# Editing an antibody Fv against a bacterial winged helix-turn-helix domain-containing protein

Target sequence: MLTHIGITAGEIWQYLDQKESATLDELVRNIKKPRELVLMSLGWLSREGHVSVGDEHSNYVARLSSSSHA

Starting Fv, numbered sequentially along each chain: VH: QVQLQQPGAEVVKPGASVRLSCKASGYTFIIQFMNWVKQRPGQGLEWIGNIDFYSGKTNHNEKFKSKATLTADTSSSTAYMQLSSLTSDDSAVYYCARFDFKEPAFDYWGQGTTLTVSS VL: DVQMTQSPASLSVSVGETVTITCRASENIKNRLAWYQQKQGKSPQLLVYAASNLAAGVPSRFSGSGSGTQYSLKINSLQSEDFGSYYCQHAKLSSPTFGSGTKLEIK

All structures and effects here are computational, so each outcome reflects a predicted interface rather than an assay.

## VH p.Ser55Asp/p.Lys57Ile and VL p.Leu93Val

Predicted binding is much weaker than for the starting design, our first baseline. In that design, VH Ser55 grazes target Ile7, VH Lys57 forms a salt bridge with target Glu11, and VL Leu93 rests on target Gln14 and Asp17. Isoleucine cannot make that bridge, a plausible cost, but the variant has no reliable pose to inspect.

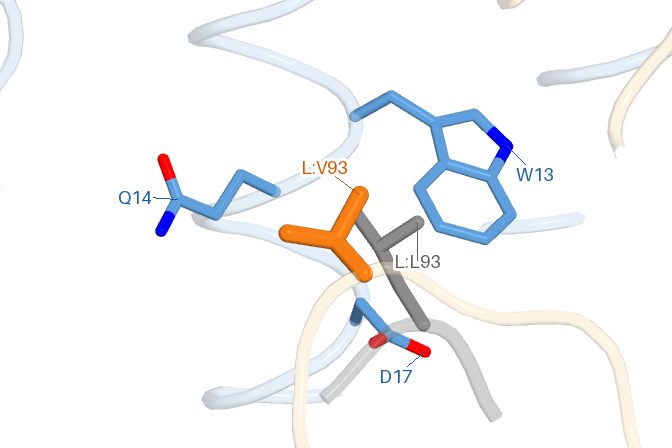
VL p.Leu93Val near target Trp13, Gln14 and Asp17, with the old side chain gray, the new one orange and target residues blue. In every panel, a dashed line is a polar contact in that particular model; some don't hold up in repeat predictions, and the text doesn't count them.

## VH p.Tyr54Phe/p.Asp100Glu/p.Lys102Tyr

These edits are predicted to be strongly deleterious. VH Tyr54 covers target Gly6 and Ile7, while in CDR-H3, VH Asp100 hydrogen-bonds to target His50 and VH Lys102 brushes it. A longer acid and a new ring might crowd that spot, though the variant's placement is too uncertain to tell.

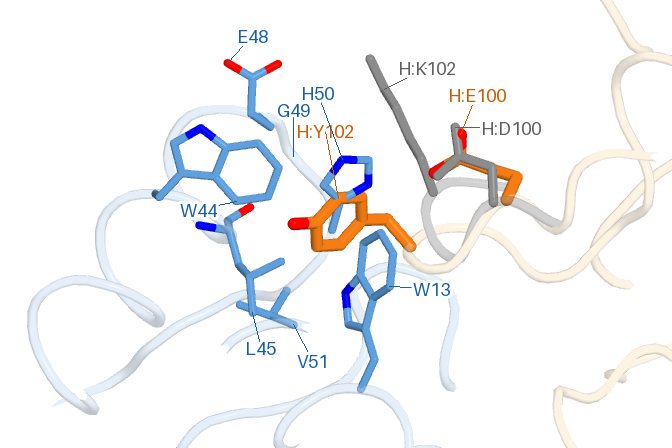
VH p.Asp100Glu/p.Lys102Tyr laid onto the baseline pose, near target Trp13, Glu48, Gly49 and His50.

## VH p.Tyr54Glu and VL p.Asn31Gly/p.Ala50Ser

Predicted affinity is lower, and no dependable pose emerges. The two VL positions have little or no target contact in the baseline. Suspicion therefore falls on VH Glu54, which brings a charge to nonpolar target Gly6 and Ile7, although it is not tested alone.

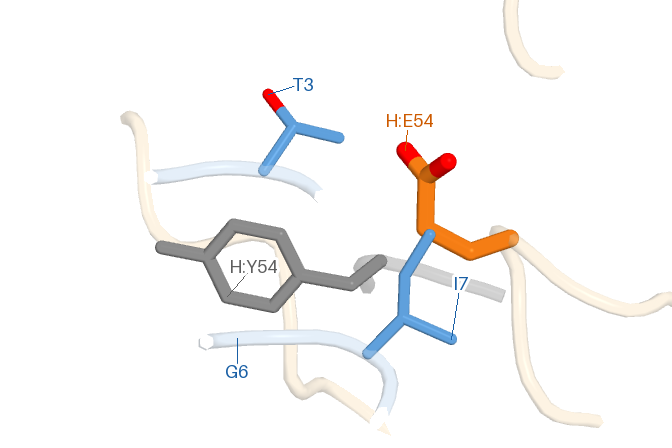
VH p.Tyr54Glu beside target Thr3, Gly6 and Ile7.

## VL p.Leu93Ile

This single edit is predicted to weaken binding. VL Leu93, in CDR-L3, lies against target Gln14 and Asp17 and hydrogen-bonds to the latter through its backbone. Isoleucine is the same size but branches closer to the backbone, so leucine's particular shape may matter. The variant cannot be placed well enough to confirm this.

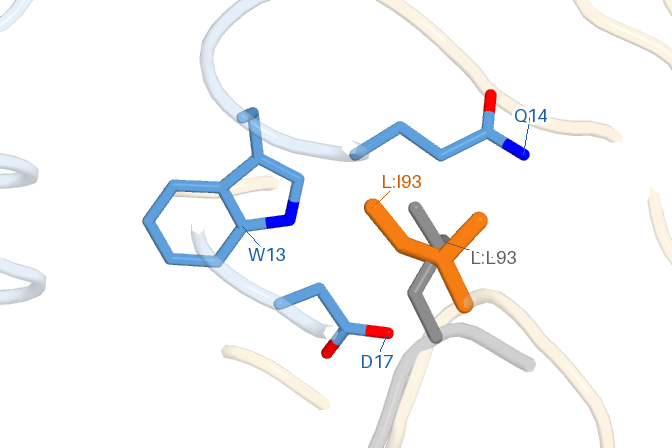
VL p.Leu93Ile next to target Trp13, Gln14 and Asp17.

## VH p.Asp52Phe

The edit is predicted to be neutral, and the baseline stays. VH Asp52 only skims target Gly10, whereas phenylalanine covers both Gly10 and Ile7. The pose shifts: VH Ile31 reaches target Trp44 and VL Ser94 adds a hydrogen bond to target Asp17. However, VH Gln32 and Tyr54 lose their contacts with target Gly6, and VH Phe33 leaves target Trp13. Gains and losses appear to cancel.

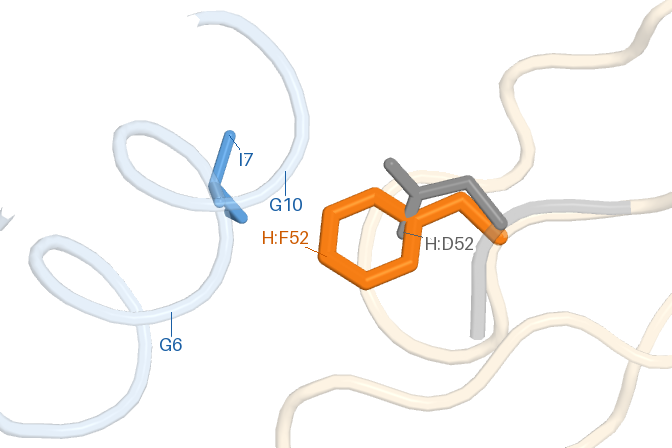
VH p.Asp52Phe with target Gly6, Ile7 and Gly10.

## VH p.Gln32Asn/p.Phe33Ile/p.Glu103Thr

Here predicted binding is weaker, with no trustworthy pose. VH Gln32 hydrogen-bonds to the backbone of target Gly6, and VH Phe33 spans target Gly10, Trp13 and Gln14. Smaller side chains at these CDR-H1 positions may fall short of the helix. VH Glu103 has only a glancing contact with target Ser66.

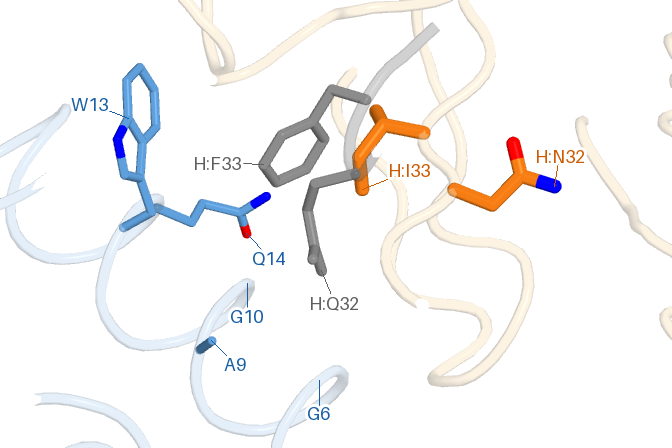
VH p.Gln32Asn/p.Phe33Ile facing target Gly6, Gly10, Trp13 and Gln14.

## VH p.Asp52Phe/p.Tyr54Leu/p.Pro104Gln

Together these edits are predicted to be beneficial, and all three enter the baseline. VH Phe52 again covers target Ile7 and Gly10, while VH Leu54 keeps the contacts tyrosine had with target Gly6 and Ile7. VH Pro104 lay against target Ser66; glutamine instead packs against target Trp13 and hydrogen-bonds to the backbone of target Ser65.

As the pose shifts, VH Ile31 gains target Ala9 and Trp44, and VL Ser94 adds a bond to target Asp17. VH Gln32 loses its bond to target Gly6, and VH Phe33 leaves target Gly10 and Trp13. Since VH Phe52 alone is predicted to be neutral, the gain seems to need at least one of the other edits.

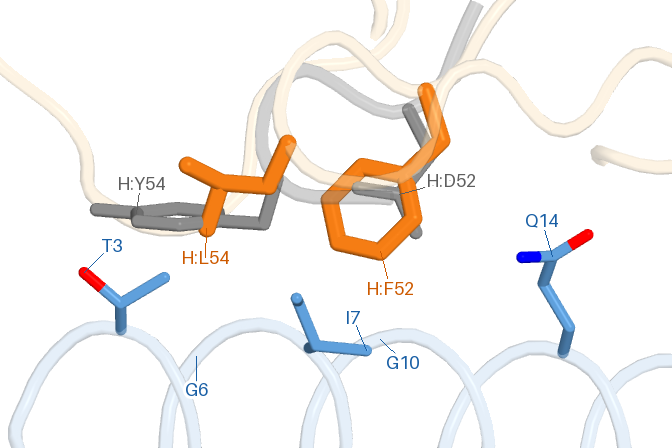
VH p.Asp52Phe/p.Tyr54Leu along target Gly6, Ile7 and Gly10.

## VH p.Phe52Ser/p.Phe99Met and VL p.Arg32Ile

Against the new baseline, predicted affinity is lower. VH Ser52 gives up the packing on target Ile7 and Gly10, and VL Ile32 loses arginine's salt bridge and hydrogen bond to target Asp17. VH Met99 still meets target Trp13. The pose moves, adding some packing elsewhere but breaking the bond from VH Gln104 to target Ser65. Any of these losses could contribute.

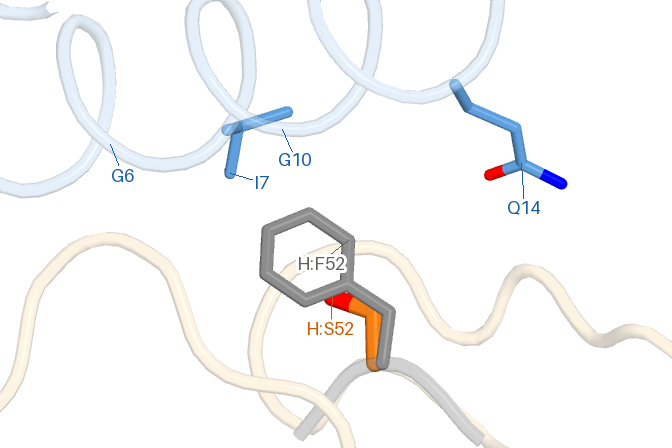
VH p.Phe52Ser near target Ile7, Gly10 and Gln14.

## VH p.Asn59Lys/p.Gln104Phe and VL p.Leu93His

This variant is predicted to weaken binding sharply, and its pose is unresolved. In the baseline, VH Asn59 hydrogen-bonds to target Gln14, VH Gln104 bonds to target Ser65, and VL Leu93 leans on target Trp13. Phenylalanine's side chain cannot hydrogen-bond, and histidine may fit poorly in leucine's place, but the effects cannot be separated.

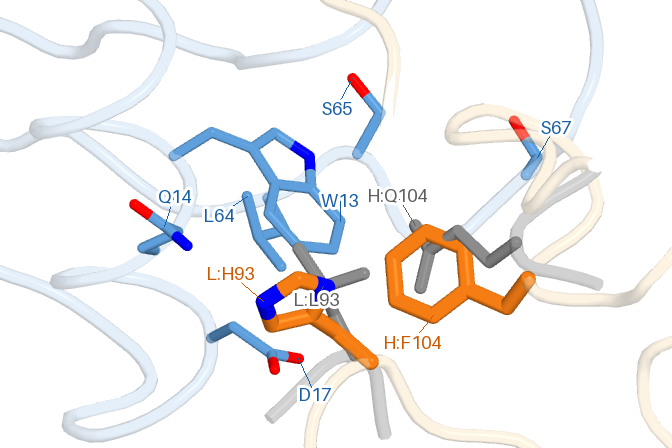
VH p.Gln104Phe and VL p.Leu93His around target Trp13, Asp17 and Ser65.

## VH p.Ile31Tyr/p.Ser55Phe and VL p.Lys30Asn

Predicted binding is far weaker. VH Ile31 nestles against target Ala9, Gly10 and Trp44, and VH Ser55 against target Ile7, so large rings may not fit. VL p.Lys30Asn also removes the charge that pairs with target Glu20. Without a credible pose, both explanations remain guesses.

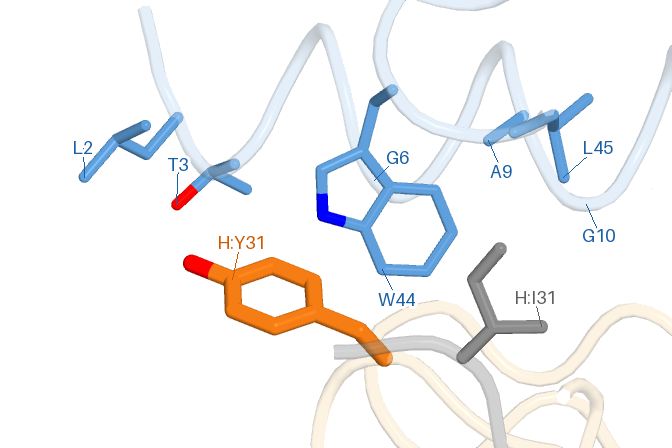
VH p.Ile31Tyr among target Ala9, Gly10 and Trp44.

## VH p.Phe101Leu

This edit is predicted to be strongly beneficial and joins the baseline. Leucine packs against target Trp13 and His50, as phenylalanine did, so the contacts alone do not explain the gain. A smaller, more flexible hydrophobic side chain may settle more comfortably against those two rings.

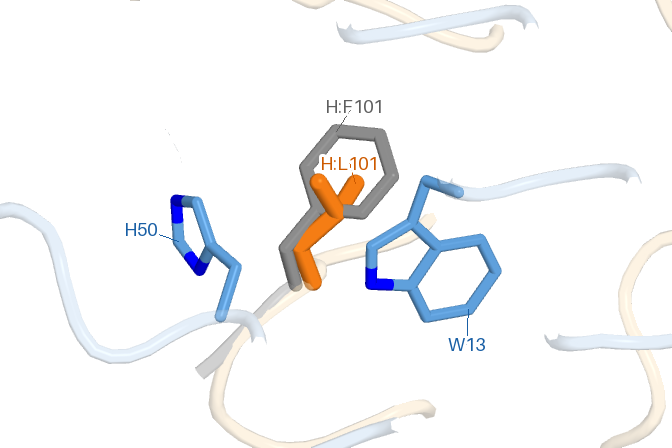
VH p.Phe101Leu beside target Trp13 and His50.

## VH p.Ile31Thr/p.Phe52Leu and VL p.Tyr49Gly

Predicted affinity is much lower, and the Fv cannot be placed with confidence. Each edit shrinks a packing side chain: VH Ile31 on target Ala9, Gly10 and Trp44, VH Phe52 on target Ile7 and Gly10, and the framework residue VL Tyr49 on target Ser67. Reduced surface coverage is a plausible cause.

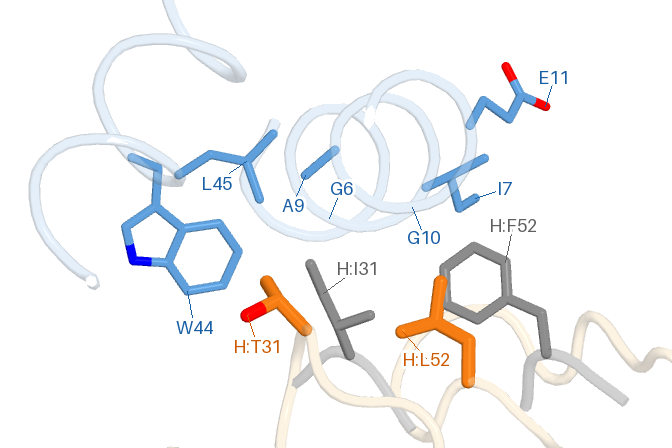
VH p.Ile31Thr/p.Phe52Leu near target Ile7, Ala9, Gly10 and Trp44.

## VH p.Phe33Ser/p.Phe99Ile and VL p.Ser94Ala

The combination is predicted to be highly deleterious. VH Ser33 no longer reaches target Gln14, and VL Ala94 loses serine's hydrogen bonds to target Asp17 and Gln18. VH Ile99 stays on target Trp13. Meanwhile VH Phe52 trades target Ile7 and Gly10 for Trp13 and Gln14, perhaps filling the space VH Phe33 leaves. Both polar and nonpolar losses may count.

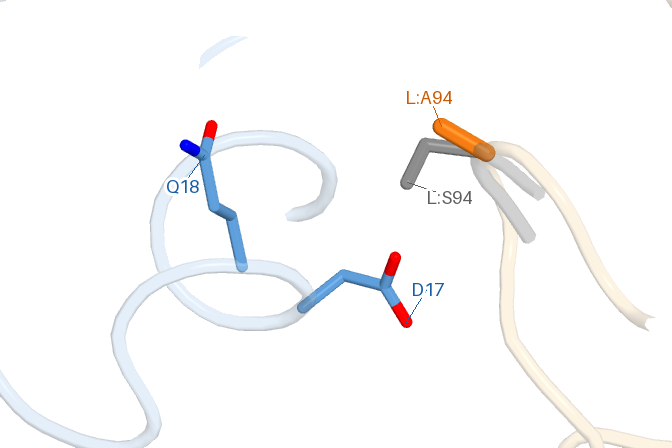
VL p.Ser94Ala with target Asp17 and Gln18.

## VH p.Phe52Asn/p.Leu101Phe/p.Glu103Arg

These edits are predicted to weaken binding greatly. VH Asn52 loses target Ile7 and only grazes Gly10, while VH Arg103 makes little contact, like the glutamate before it. VH Lys102 also loses its backbone bond to target Ser67. Restoring VH Phe101 undoes an edit with a large predicted benefit, which probably explains part of the drop.

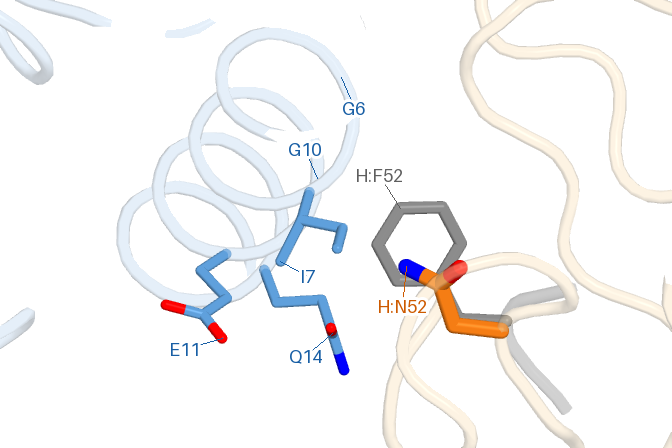
VH p.Phe52Asn facing target Ile7, Gly10 and Gln14.

## VH p.Glu103Leu

Predicted binding is essentially unchanged, so the edit is not kept. VH Glu103 only brushes target Ser67, and leucine finds no stable partner. VH Lys102 and VL Ala50 also lose their contacts with target Ser67, which suggests that this edge of the interface has some slack.

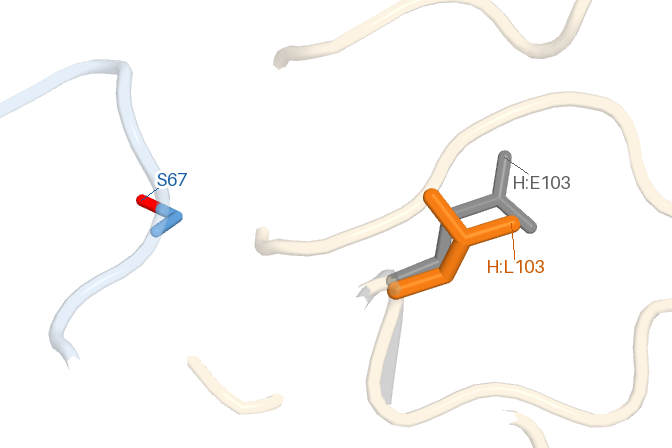
VH p.Glu103Leu near target Ser67.

## VH p.Ile30Leu

This swap is predicted to be neutral and is not carried forward. VH Ile30 packs against target Trp44; leucine keeps that contact and adds target Leu2 and Gly6. Touching more residues does not necessarily raise predicted affinity.

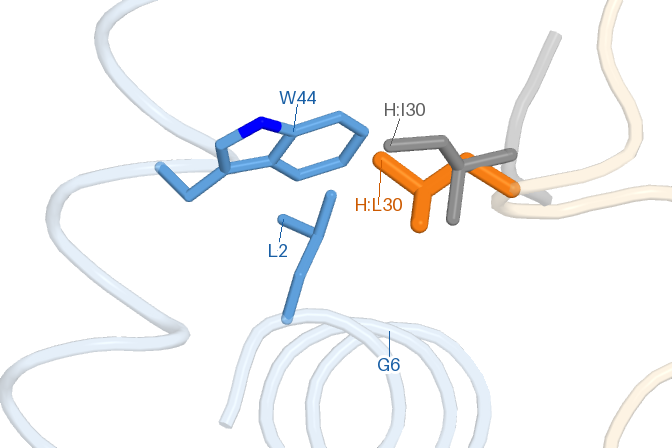
VH p.Ile30Leu alongside target Leu2, Gly6 and Trp44.

## The final design

The best design carries VH p.Asp52Phe/p.Tyr54Leu/p.Phe101Leu/p.Pro104Gln, with VL unchanged. Its predicted binding is much stronger than at the start, and the modelled interface is moderately confident.

Final sequences: VH: QVQLQQPGAEVVKPGASVRLSCKASGYTFIIQFMNWVKQRPGQGLEWIGNIFFLSGKTNHNEKFKSKATLTADTSSSTAYMQLSSLTSDDSAVYYCARFDLKEQAFDYWGQGTTLTVSS VL: DVQMTQSPASLSVSVGETVTITCRASENIKNRLAWYQQKQGKSPQLLVYAASNLAAGVPSRFSGSGSGTQYSLKINSLQSEDFGSYYCQHAKLSSPTFGSGTKLEIK

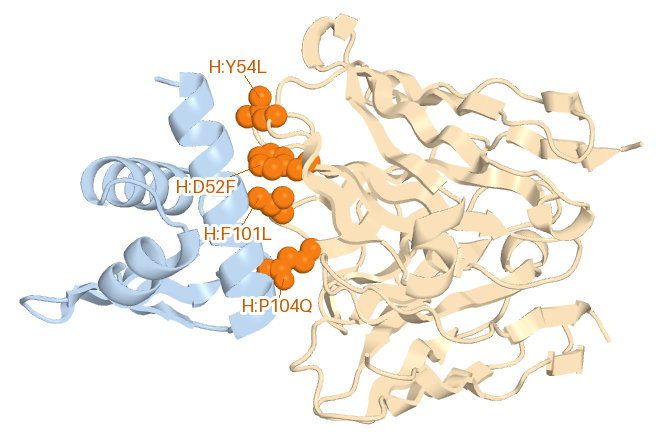
The final complex, with the target pale blue, the Fv pale orange and side chains that differ from the start as orange spheres.

## What this target wants from a binder

The predictions favor hydrophobic cover over the helical patch formed by target Gly6, Ile7, Ala9, Gly10 and Trp44. VH Ile31, Phe52 and Leu54 supply it, with isoleucine or leucine at VH 30. Further along, VH Phe33 covers target Gln14.

Target Trp13 is the hub, contacted by VH Phe99, Leu101 and Gln104 and by VL Leu93. Single edits give the clearest guidance here: the predictions prefer leucine to phenylalanine at VH 101, and to isoleucine at VL 93.

The polar side appears to want complementary partners: VL Arg32 for target Asp17, VL Lys30 for target Glu20, VL Ser94 for target Asp17 and Gln18, and VH Gln104 for the backbone of target Ser65. VH 103 tolerates leucine in place of glutamate.

The predictions disfavor variants that remove those polar partners, shrink VH Phe33 or Phe52, put an acid at VH 54, or add rings at VH 31 and 55. These warnings come from combined edits, so each is tentative on its own.